Q: What surface does this minibinder cover on its target, an IS110 family transposase from Actinomycetes?

Target sequence: PGGEIYLSFPGLGNRLAARIAGEIGDHIEQFNSPNALQCYAGTAPVTRRSGRSELVVARRLAHNRYLGAAVHQWAFCSLRRSRWARAFYDTKIANGKSHHSALRALANRWLEILWHCLTHTVRYDETVHIRNLHTQPAA

Starting binder: DFDLDDLFDMDAFYEYLDSNDSSSEFFDDEDAMYAYMSRFMSILERYFENFLERLRENGGISEEELERYREQMREFVEEFLLMAELYLEEQQ

A model of the two together, with the target as the first chain:
């Protein structure tokens, strides 16, 4: 039901979108906030508390690794498909971030936008996204 | 538990990635893009292997479970690189 939303994003082809959708699942509402999805993917910088159970951690890390790697690939693939994404990446590089860290940050932002699109059942629109950036204080 | 969090933490993984890949960040052609994703997956697989070995040493998984996770990661790497190839072909 959300496949067309995934495919509306720059850098997401059919197979990558399917993998990301499979790791997120059909019920975006299980993630109460964009930060919850970002933490599940491992793209958000650490502020979360450690201490999850060993058994659950092993299974969670395998799933997180897959989603994390997939969205890292998405961020990389988006650099040639989104002027906003390339500018975001270039700013991180100019500020001294490594290539990998810049892509992680970009992936983190894509997940935030994705969560919003899935939650509100809307396709990604780069013009709308850019407009929203200019009206949001910390985006 | 410090071992599980320290062995596999996405922040720690990205620090590991930076330590093990100091190559140029300019990927202006498709071969360089694929090469980067291949390196990324190779380093992730190595980090995951180190993580699994620490779990085994600490009694968190059996040798049989370790082998299953290795196979699962191998299959994921193959699929991931295929996805990268197919995406690059779609751009042409």
């Amino acid at each position: 039901p959300g496949g067309e939303i995934y495919l509306s994003f720059p850098g997401l082809g059919n197979r990558l979108a399917a993998r990301i959708a499979g790791e997120i699942g059909d019920h975006i509402e299980q993630f109460n906030s964009p930060n919850a999805l970002q933490c599940y993917a491992g793209t958000a910088p650490v502020t979360r508390r450690s201490g999850r159970s060993e058994l659950v951690v092993a299974r969670r890390l395998a799933h997180n690794r897959y989603l994390g790697a997939a969205v890292h690939q998405w961020a990389f693939c988006s650099l040639r498909r989104s002027r906003w994404a390339r500018a975001f990446y270039d700013t991180k590089i100019a500020n001294g971030k490594s290539h990998h860290s810049a892509l992680r940050a970009l992936a983190n932002r894509w997940l935030e936008i994705l969560w919003h699109c899935l939650t509100h059942t809307v396709r990604y629109d780069e013009t709308v996204h850019i407009r929203n950036l200019h009206t949001q204080p910390a985006a | 538990d410090f071992d599980l969090d320290d062995l596999f933490d996405m922040d720690a993984f990205y620090e590991y990635l930076d330590s093990n890949d100091s190559s140029s960040e300019f990927f202006d052609d498709e071969d360089a893009m694929y090469a980067y994703m291949s390196r990324f997956m190779s380093i992730l697989e190595r980090y995951f292997e180190n993580f699994l070995e620490r779990l085994r040493e600490n009694g968190g998984i059996s040798e049989e479970e370790l082998e299953r996770y290795r196979e699962q990661m191998r299959e994921f790497v193959e699929e991931f690189l295929l996805m990268a190839e197919l995406y690059l072909e779609e751009q042409q």

A: It covers a mostly helical face. The target's Tyr66, Ala69, His72 and Phe76 run across the middle, with His99 and His100 toward one side and Arg15 and Arg19 toward another. All structures and outcomes here are computed by a model, so they are plausible but have not been checked by experiment. Each mutant is built on and compared with the reference, the best design so far.

Q: What does G60M do, in a loop of the binder?

A: It scores level with the reference and is not kept. Neither glycine nor methionine makes a lasting contact with the target, so the added side chain seems to have nothing to grip.

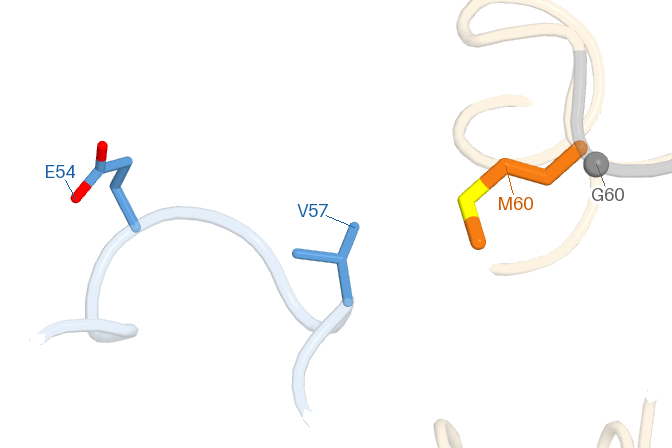
G60M near the target's Glu54 and Val57, with the old side chain gray, the new one orange and target residues blue. Here and below, any dashes link polar atoms that lie close in one sampled model; only those that persist from model to model count as bonds in the text.

Q: And Y36K, in the binder's second helix?

A: This mutant scores far below the reference. Tyr36 hydrogen-bonds to the target's His72 and His100 and nestles against Phe76, His99, His100 and Leu103. With lysine, the model cannot place the binder reliably. A flexible, charged chain is probably a poor substitute for a ring in this partly hydrophobic pocket.

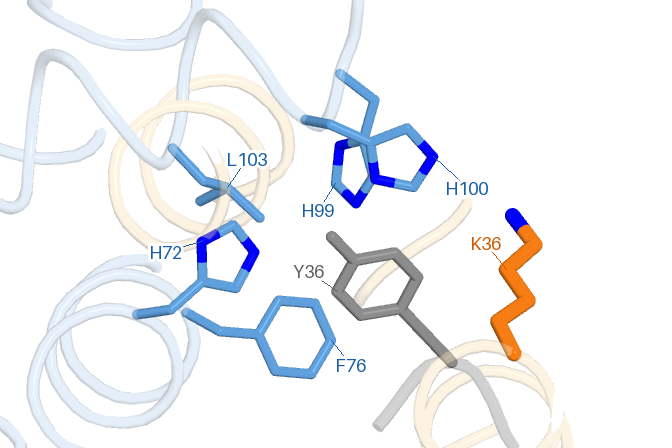
Y36K laid onto the earlier pose, with the target's His72, Phe76, His99, His100 and Leu103.

Q: How does D21S fare, in the loop after the first helix?

A: It is expected to be a weaker binder. Serine touches and hydrogen-bonds to the target's His100, as aspartate does, so the local contacts don't explain the drop. Farther off, the binder's Asp28 and Met33 lose hold of the target's Arg80, which may mean the loop sits differently.

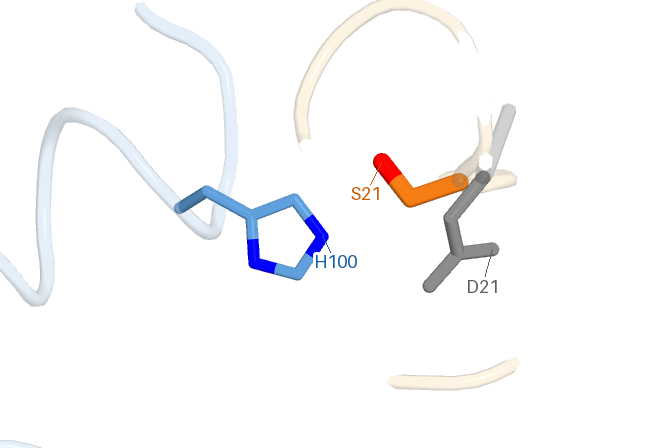
D21S beside the target's His100.

Q: What about D9L with E90Q, in loops near opposite ends of the binder?

A: The pair scores far below the reference. Asp9 has no steady partner and Glu90 only grazes the target's Gly13, yet the mutant's placement becomes uncertain. Losing negative charge may hurt against an arginine-rich face, but neither swap can be singled out.

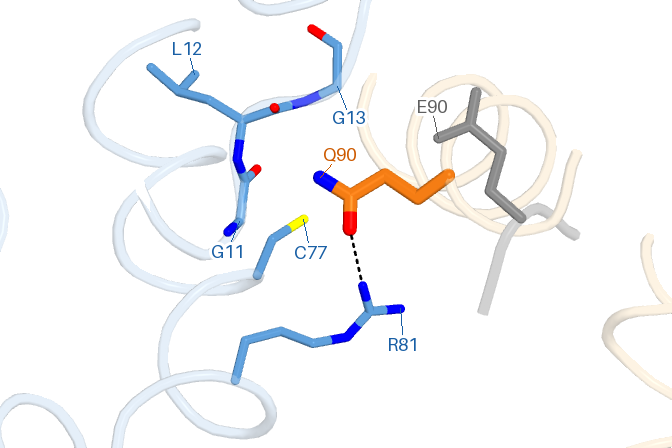
E90Q near the target's Gly11, Leu12, Gly13, Cys77 and Arg81.

Q: What happens with L86E, in the third helix?

A: It scores above the reference and takes its place. Leucine merely rests against the target's Arg15, while glutamate keeps that contact and adds a salt bridge. Answering the arginine's charge likely explains the gain, though the binder's Asp28 also picks up a salt bridge to the target's Arg86.

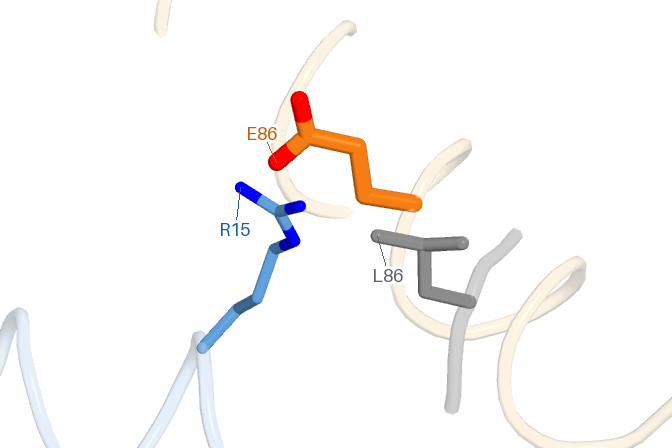
L86E beside the target's Arg15.

Q: And M83N, a turn earlier in that helix?

A: This is expected to be a stronger binder, and it becomes the reference, carrying Glu86 along. Methionine touches the target's Leu16, whereas asparagine lies against Arg15 and hydrogen-bonds to Gln73. A short amide seems to suit these polar neighbors. The pose also shifts, with the binder's Phe27 replacing Phe26 against the target's Phe76 and His99, so the benefit may not all be local.

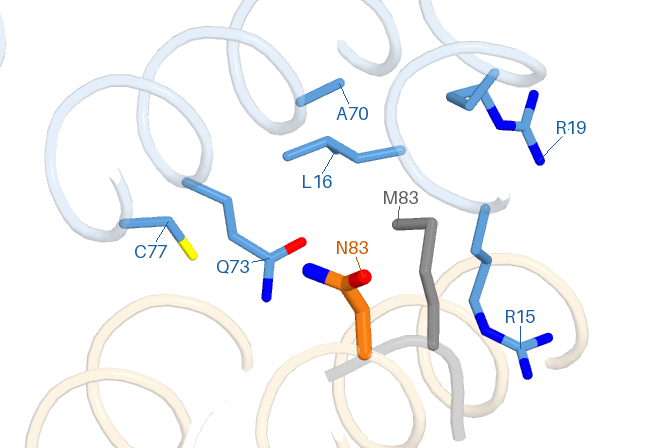
M83N among the target's Arg15, Leu16, Arg19, Ala70, Gln73 and Cys77.

Q: How does M33L compare, in the second helix?

A: It scores below the reference. Methionine spans the target's Phe76 and Arg80, while leucine keeps Phe76 but trades Arg80 for Cys77. The branched chain may lack the reach needed here. The binder's Glu79 also loses its packing against the target's Arg15 and Arg19.

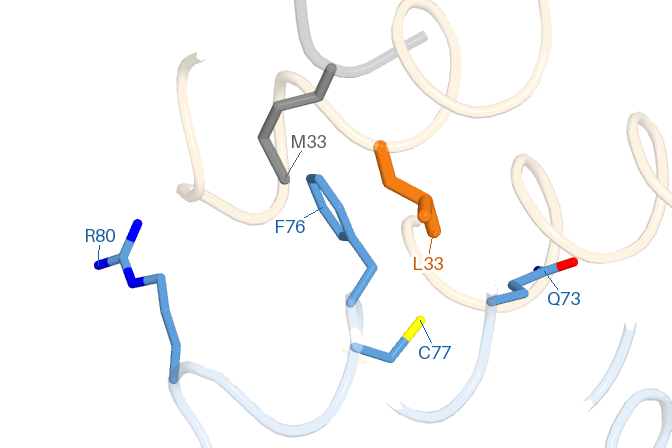
M33L with the target's Gln73, Phe76, Cys77 and Arg80.

Q: What of M10T in the first helix, together with E79D in the third?

A: A weaker binder is expected. Met10 sits against the target's Gly42, which threonine only brushes. Glu79 lies along the target's Arg15 and Arg19 and forms a salt bridge with Arg19; aspartate bridges to both but loses the packing. Both swaps shorten a side chain, and either could be responsible.

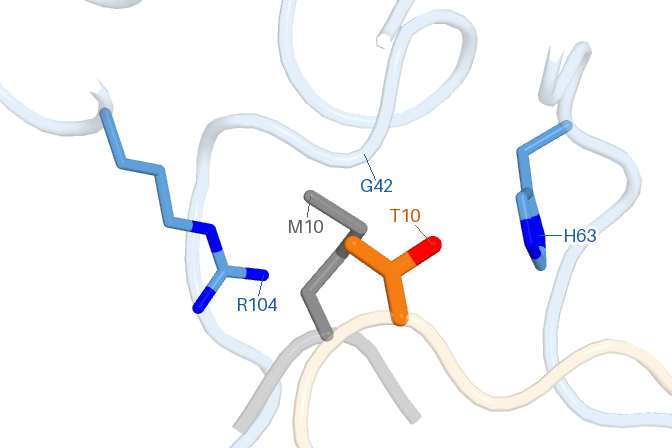
M10T near the target's Gly42, His63 and Arg104, with the old binder laid onto the new pose.

Q: And S24R, in the loop after the first helix, with Y69M in the third helix?

A: Together they score above the reference, and both are carried forward with Asn83 and Glu86. Ser24 skims the target's His99, and arginine extends that light touch to Ile93, Lys97 and Ser98. At binder position 69, tyrosine meets the target's Ala62, while methionine meets Ala58. A flexible hydrophobic chain may settle better there, but these modest changes don't reveal which swap helps.

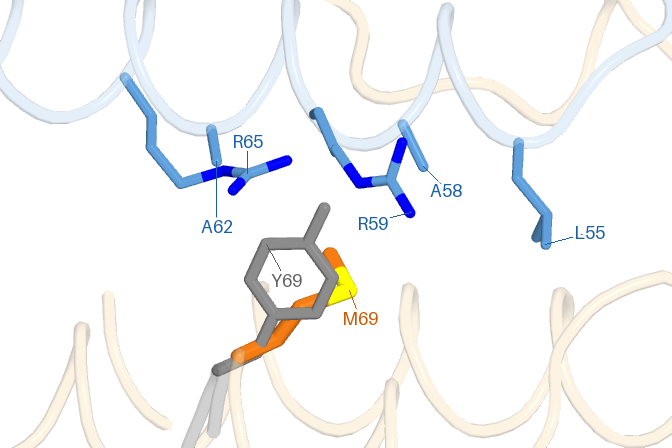
Y69M with the target's Leu55, Ala58, Arg59, Ala62 and Arg65.

Q: What comes of E25D, in that same loop, with M37E in the second helix?

A: The mutant scores far below the reference. Glu25 makes a backbone hydrogen bond to the target's His99, whereas aspartate just grazes Tyr89. Met37 presses against the target's Gln73 and Phe76, but glutamate finds no lasting partner, and the pose shifts. Putting a charge in place of hydrophobic packing is a plausible cause, though the swaps are not separated.

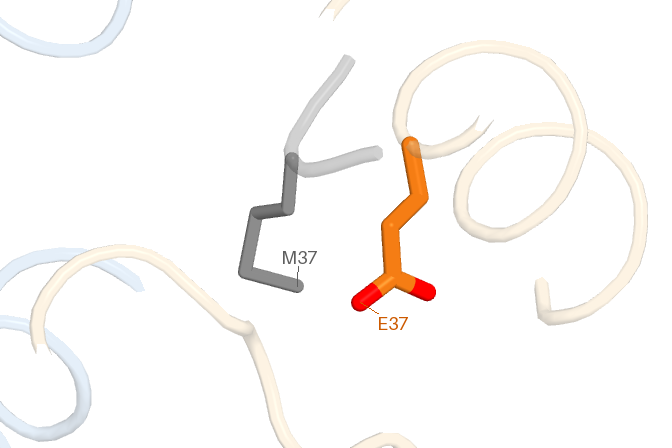
M37E, with the old binder laid onto the new pose and no target residue close enough to draw.

Q: What does Y36F do, in the second helix?

A: It is expected to be a much weaker binder. Phenylalanine keeps the ring but lacks the hydroxyl that hydrogen-bonds to the target's His72 and His100, and the model no longer settles on a dependable pose. This suggests that the ring alone cannot anchor the site.

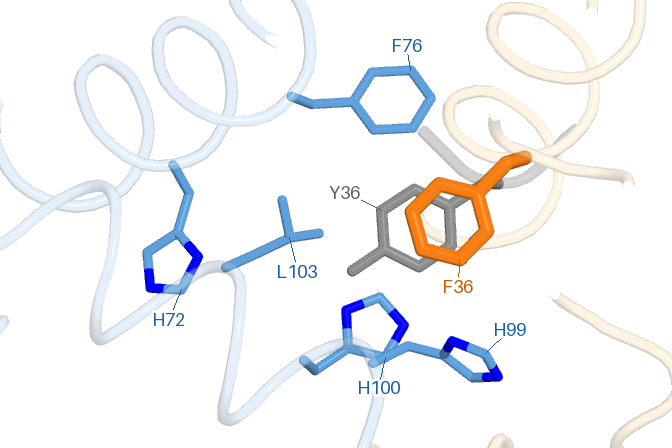
Y36F with the target's His72, Phe76, His99, His100 and Leu103.

Q: How about S23G, in the loop after the first helix, with M73A in the third helix?

A: This pair scores below the reference. Glycine, like serine, hardly reaches the target's His99. Ala73 keeps the backbone hydrogen bond to the target's Tyr66 but gives up methionine's packing against Arg65 and Tyr66. That loss could account for the result, as could a looser loop.

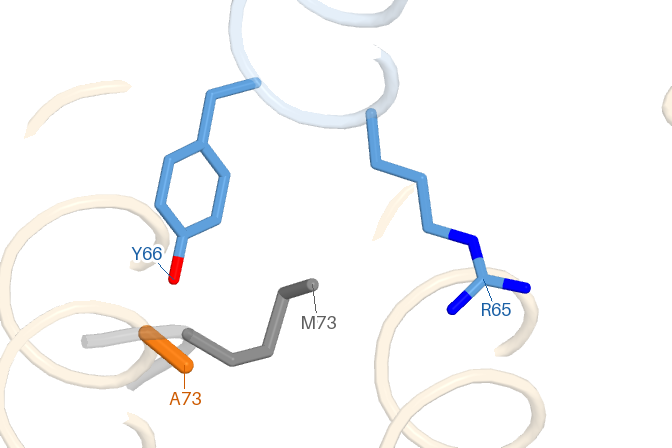
M73A beside the target's Arg65 and Tyr66.

Q: And R68E, in the third helix?

A: Its score is essentially unchanged, so the reference stays. Arginine has no steady partner, while glutamate forms a salt bridge with the target's Arg59. Other contacts come and go, and the binder's Asn83 loses its hydrogen bond to the target's Arg15. The gains and losses may cancel.

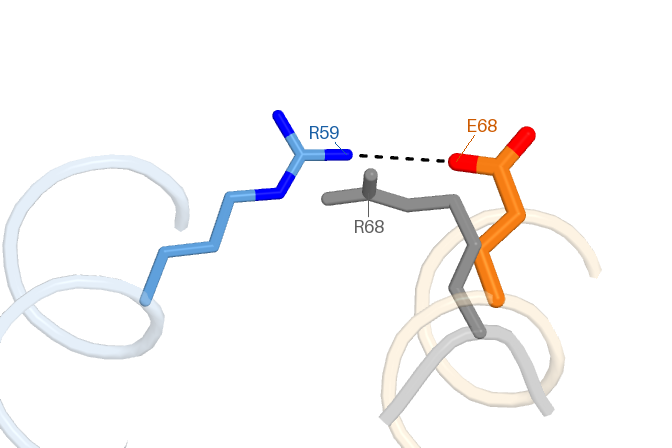
R68E beside the target's Arg59.

Q: What about F2L, near the binder's N-terminus?

A: It scores about the same as the reference and is not adopted. Neither side chain holds on to the target, which fits a position outside the interface.

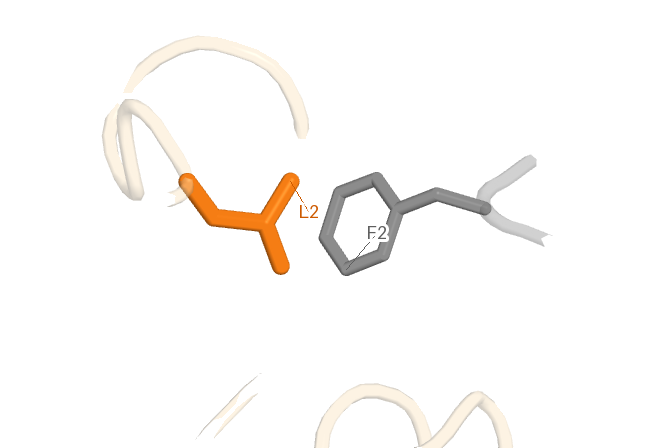
F2L, with the old binder laid onto the new pose and no target residue close enough to draw.

Q: How does N83R fare, in the third helix?

A: A much weaker binder is expected. Asparagine hydrogen-bonds to the target's Arg15 and Gln73 in the reference, and with arginine the binding arrangement becomes doubtful. Since uncharged methionine is tolerated here, the trouble is probably a bulky positive side chain close to the target's Arg15 and Arg19.

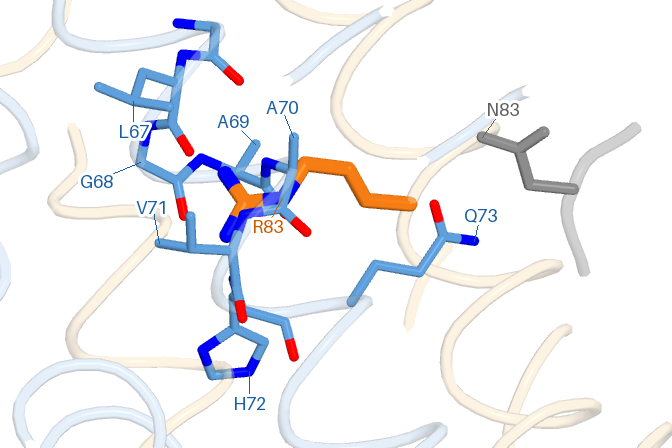
N83R laid onto the earlier pose, with the target's residues Tyr66 through Gln73.

Q: And F76W, also in the binder's third helix?

A: It scores far below the reference. Phenylalanine fits among the target's Arg19, Tyr66 and Ala69, but tryptophan keeps only Tyr66. The binder's Met73 also loses its packing against Tyr66, and Asn83 its hydrogen bond to Arg15. The larger ring seems too big to seat without disturbing its neighbors.

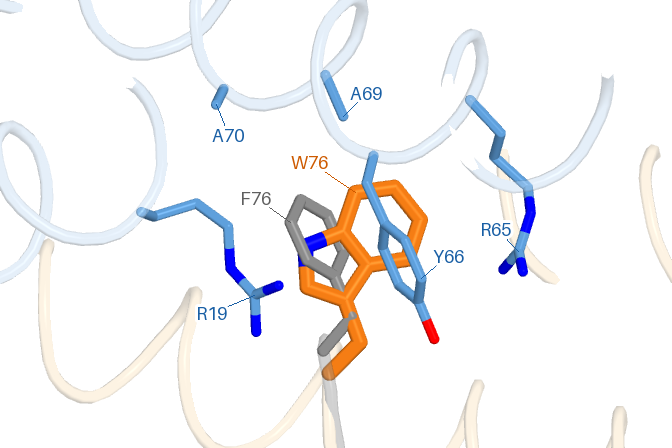
The binder's F76W with the target's Arg19, Arg65, Tyr66, Ala69 and Ala70.

Q: What does S23A do, in the loop after the first helix?

A: The mutant scores far below the reference. Serine makes only glancing contact with the target's His99, yet with alanine no trustworthy pose emerges. The contacts don't explain this. An effect on loop shape is possible, since the mutant containing glycine here also loses ground, though by less.

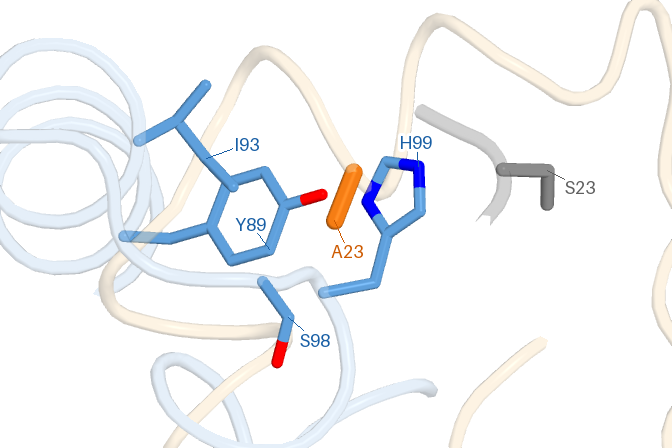
S23A laid onto the earlier pose, near the target's Tyr89, Ile93, Ser98 and His99.

Q: What happens with L82F and Y87W, both in the third helix?

A: They are expected to make a weaker binder. Phe82 leans on the target's Arg15, as leucine does. Tyr87 hydrogen-bonds to the backbone of the target's Cys77 and touches Cys77 and Arg80, while tryptophan keeps only the packing against Cys77. The binder's Glu79 and Asn83 also lose contacts. Either the missing hydroxyl or the added bulk at either position could be the cause.

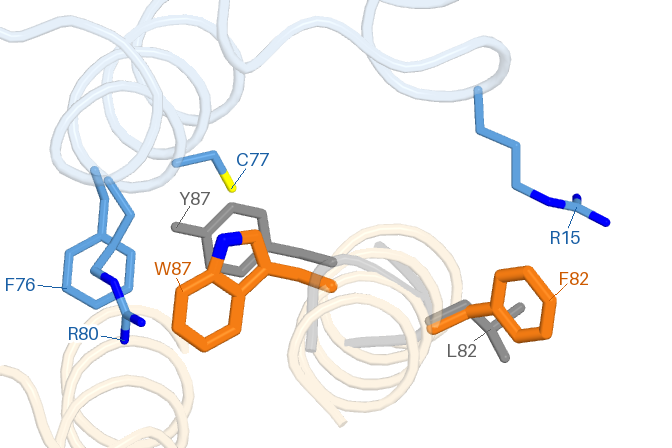
Y87W and L82F with the target's Arg15, Phe76, Cys77 and Arg80.

Q: And Y36L, in the second helix?

A: It scores far below the reference. Leucine offers neither tyrosine's flat ring nor its hydrogen bonds to the target's His72 and His100, and the binder's position is left unresolved. Taken with lysine and phenylalanine, this suggests the pocket needs a hydrogen-bonding group held precisely in place.

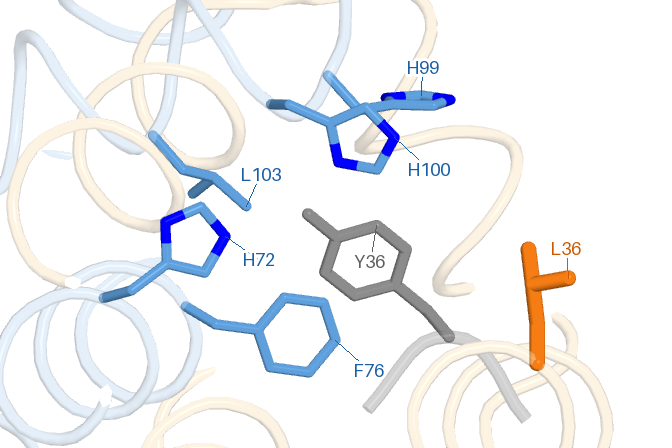
Y36L laid onto the earlier pose, with the target's His72, Phe76, His99, His100 and Leu103.

Q: Which design comes out best overall?

A: The one carrying S24R, Y69M, M83N and L86E. It scores far above the starting binder, and its interface is predicted with confidence.

Its sequence is: DFDLDDLFDMDAFYEYLDSNDSSREFFDDEDAMYAYMSRFMSILERYFENFLERLRENGGISEEELERMREQMREFVEEFLLNAEEYLEEQQ

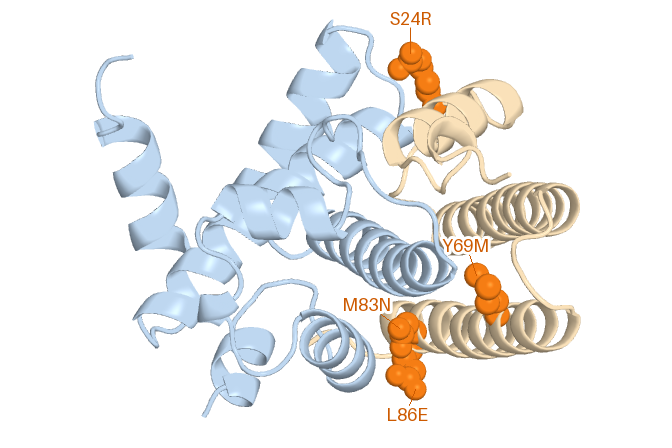
The whole final complex, with the target pale blue, the binder pale orange and side chains that differ from the start as orange spheres.

Q: So what does this target want from a binder?

A: Above all, the predictions favor tyrosine at binder position 36, hydrogen-bonded to the target's His72 and His100. They favor hydrophobic cover for the target's Phe76, supplied by Phe27, Met33 and Met37, and a phenylalanine at binder position 76 against the target's Arg19, Tyr66 and Ala69. Near the target's Arg15 and Gln73, they favor a short amide at binder position 83 and an acid at 86.

The best design also keeps Met73, Glu79 and Tyr87 and gains Arg24 and Met69, though each of these is judged only as part of a double swap. The predictions argue against replacing Tyr36, enlarging the binder's Phe76, putting arginine at position 83, or assuming that the loop residues Asp21 and Ser23 are free to change. The swaps at peripheral positions 2, 60 and 68 bring no predicted benefit, even when one adds a salt bridge.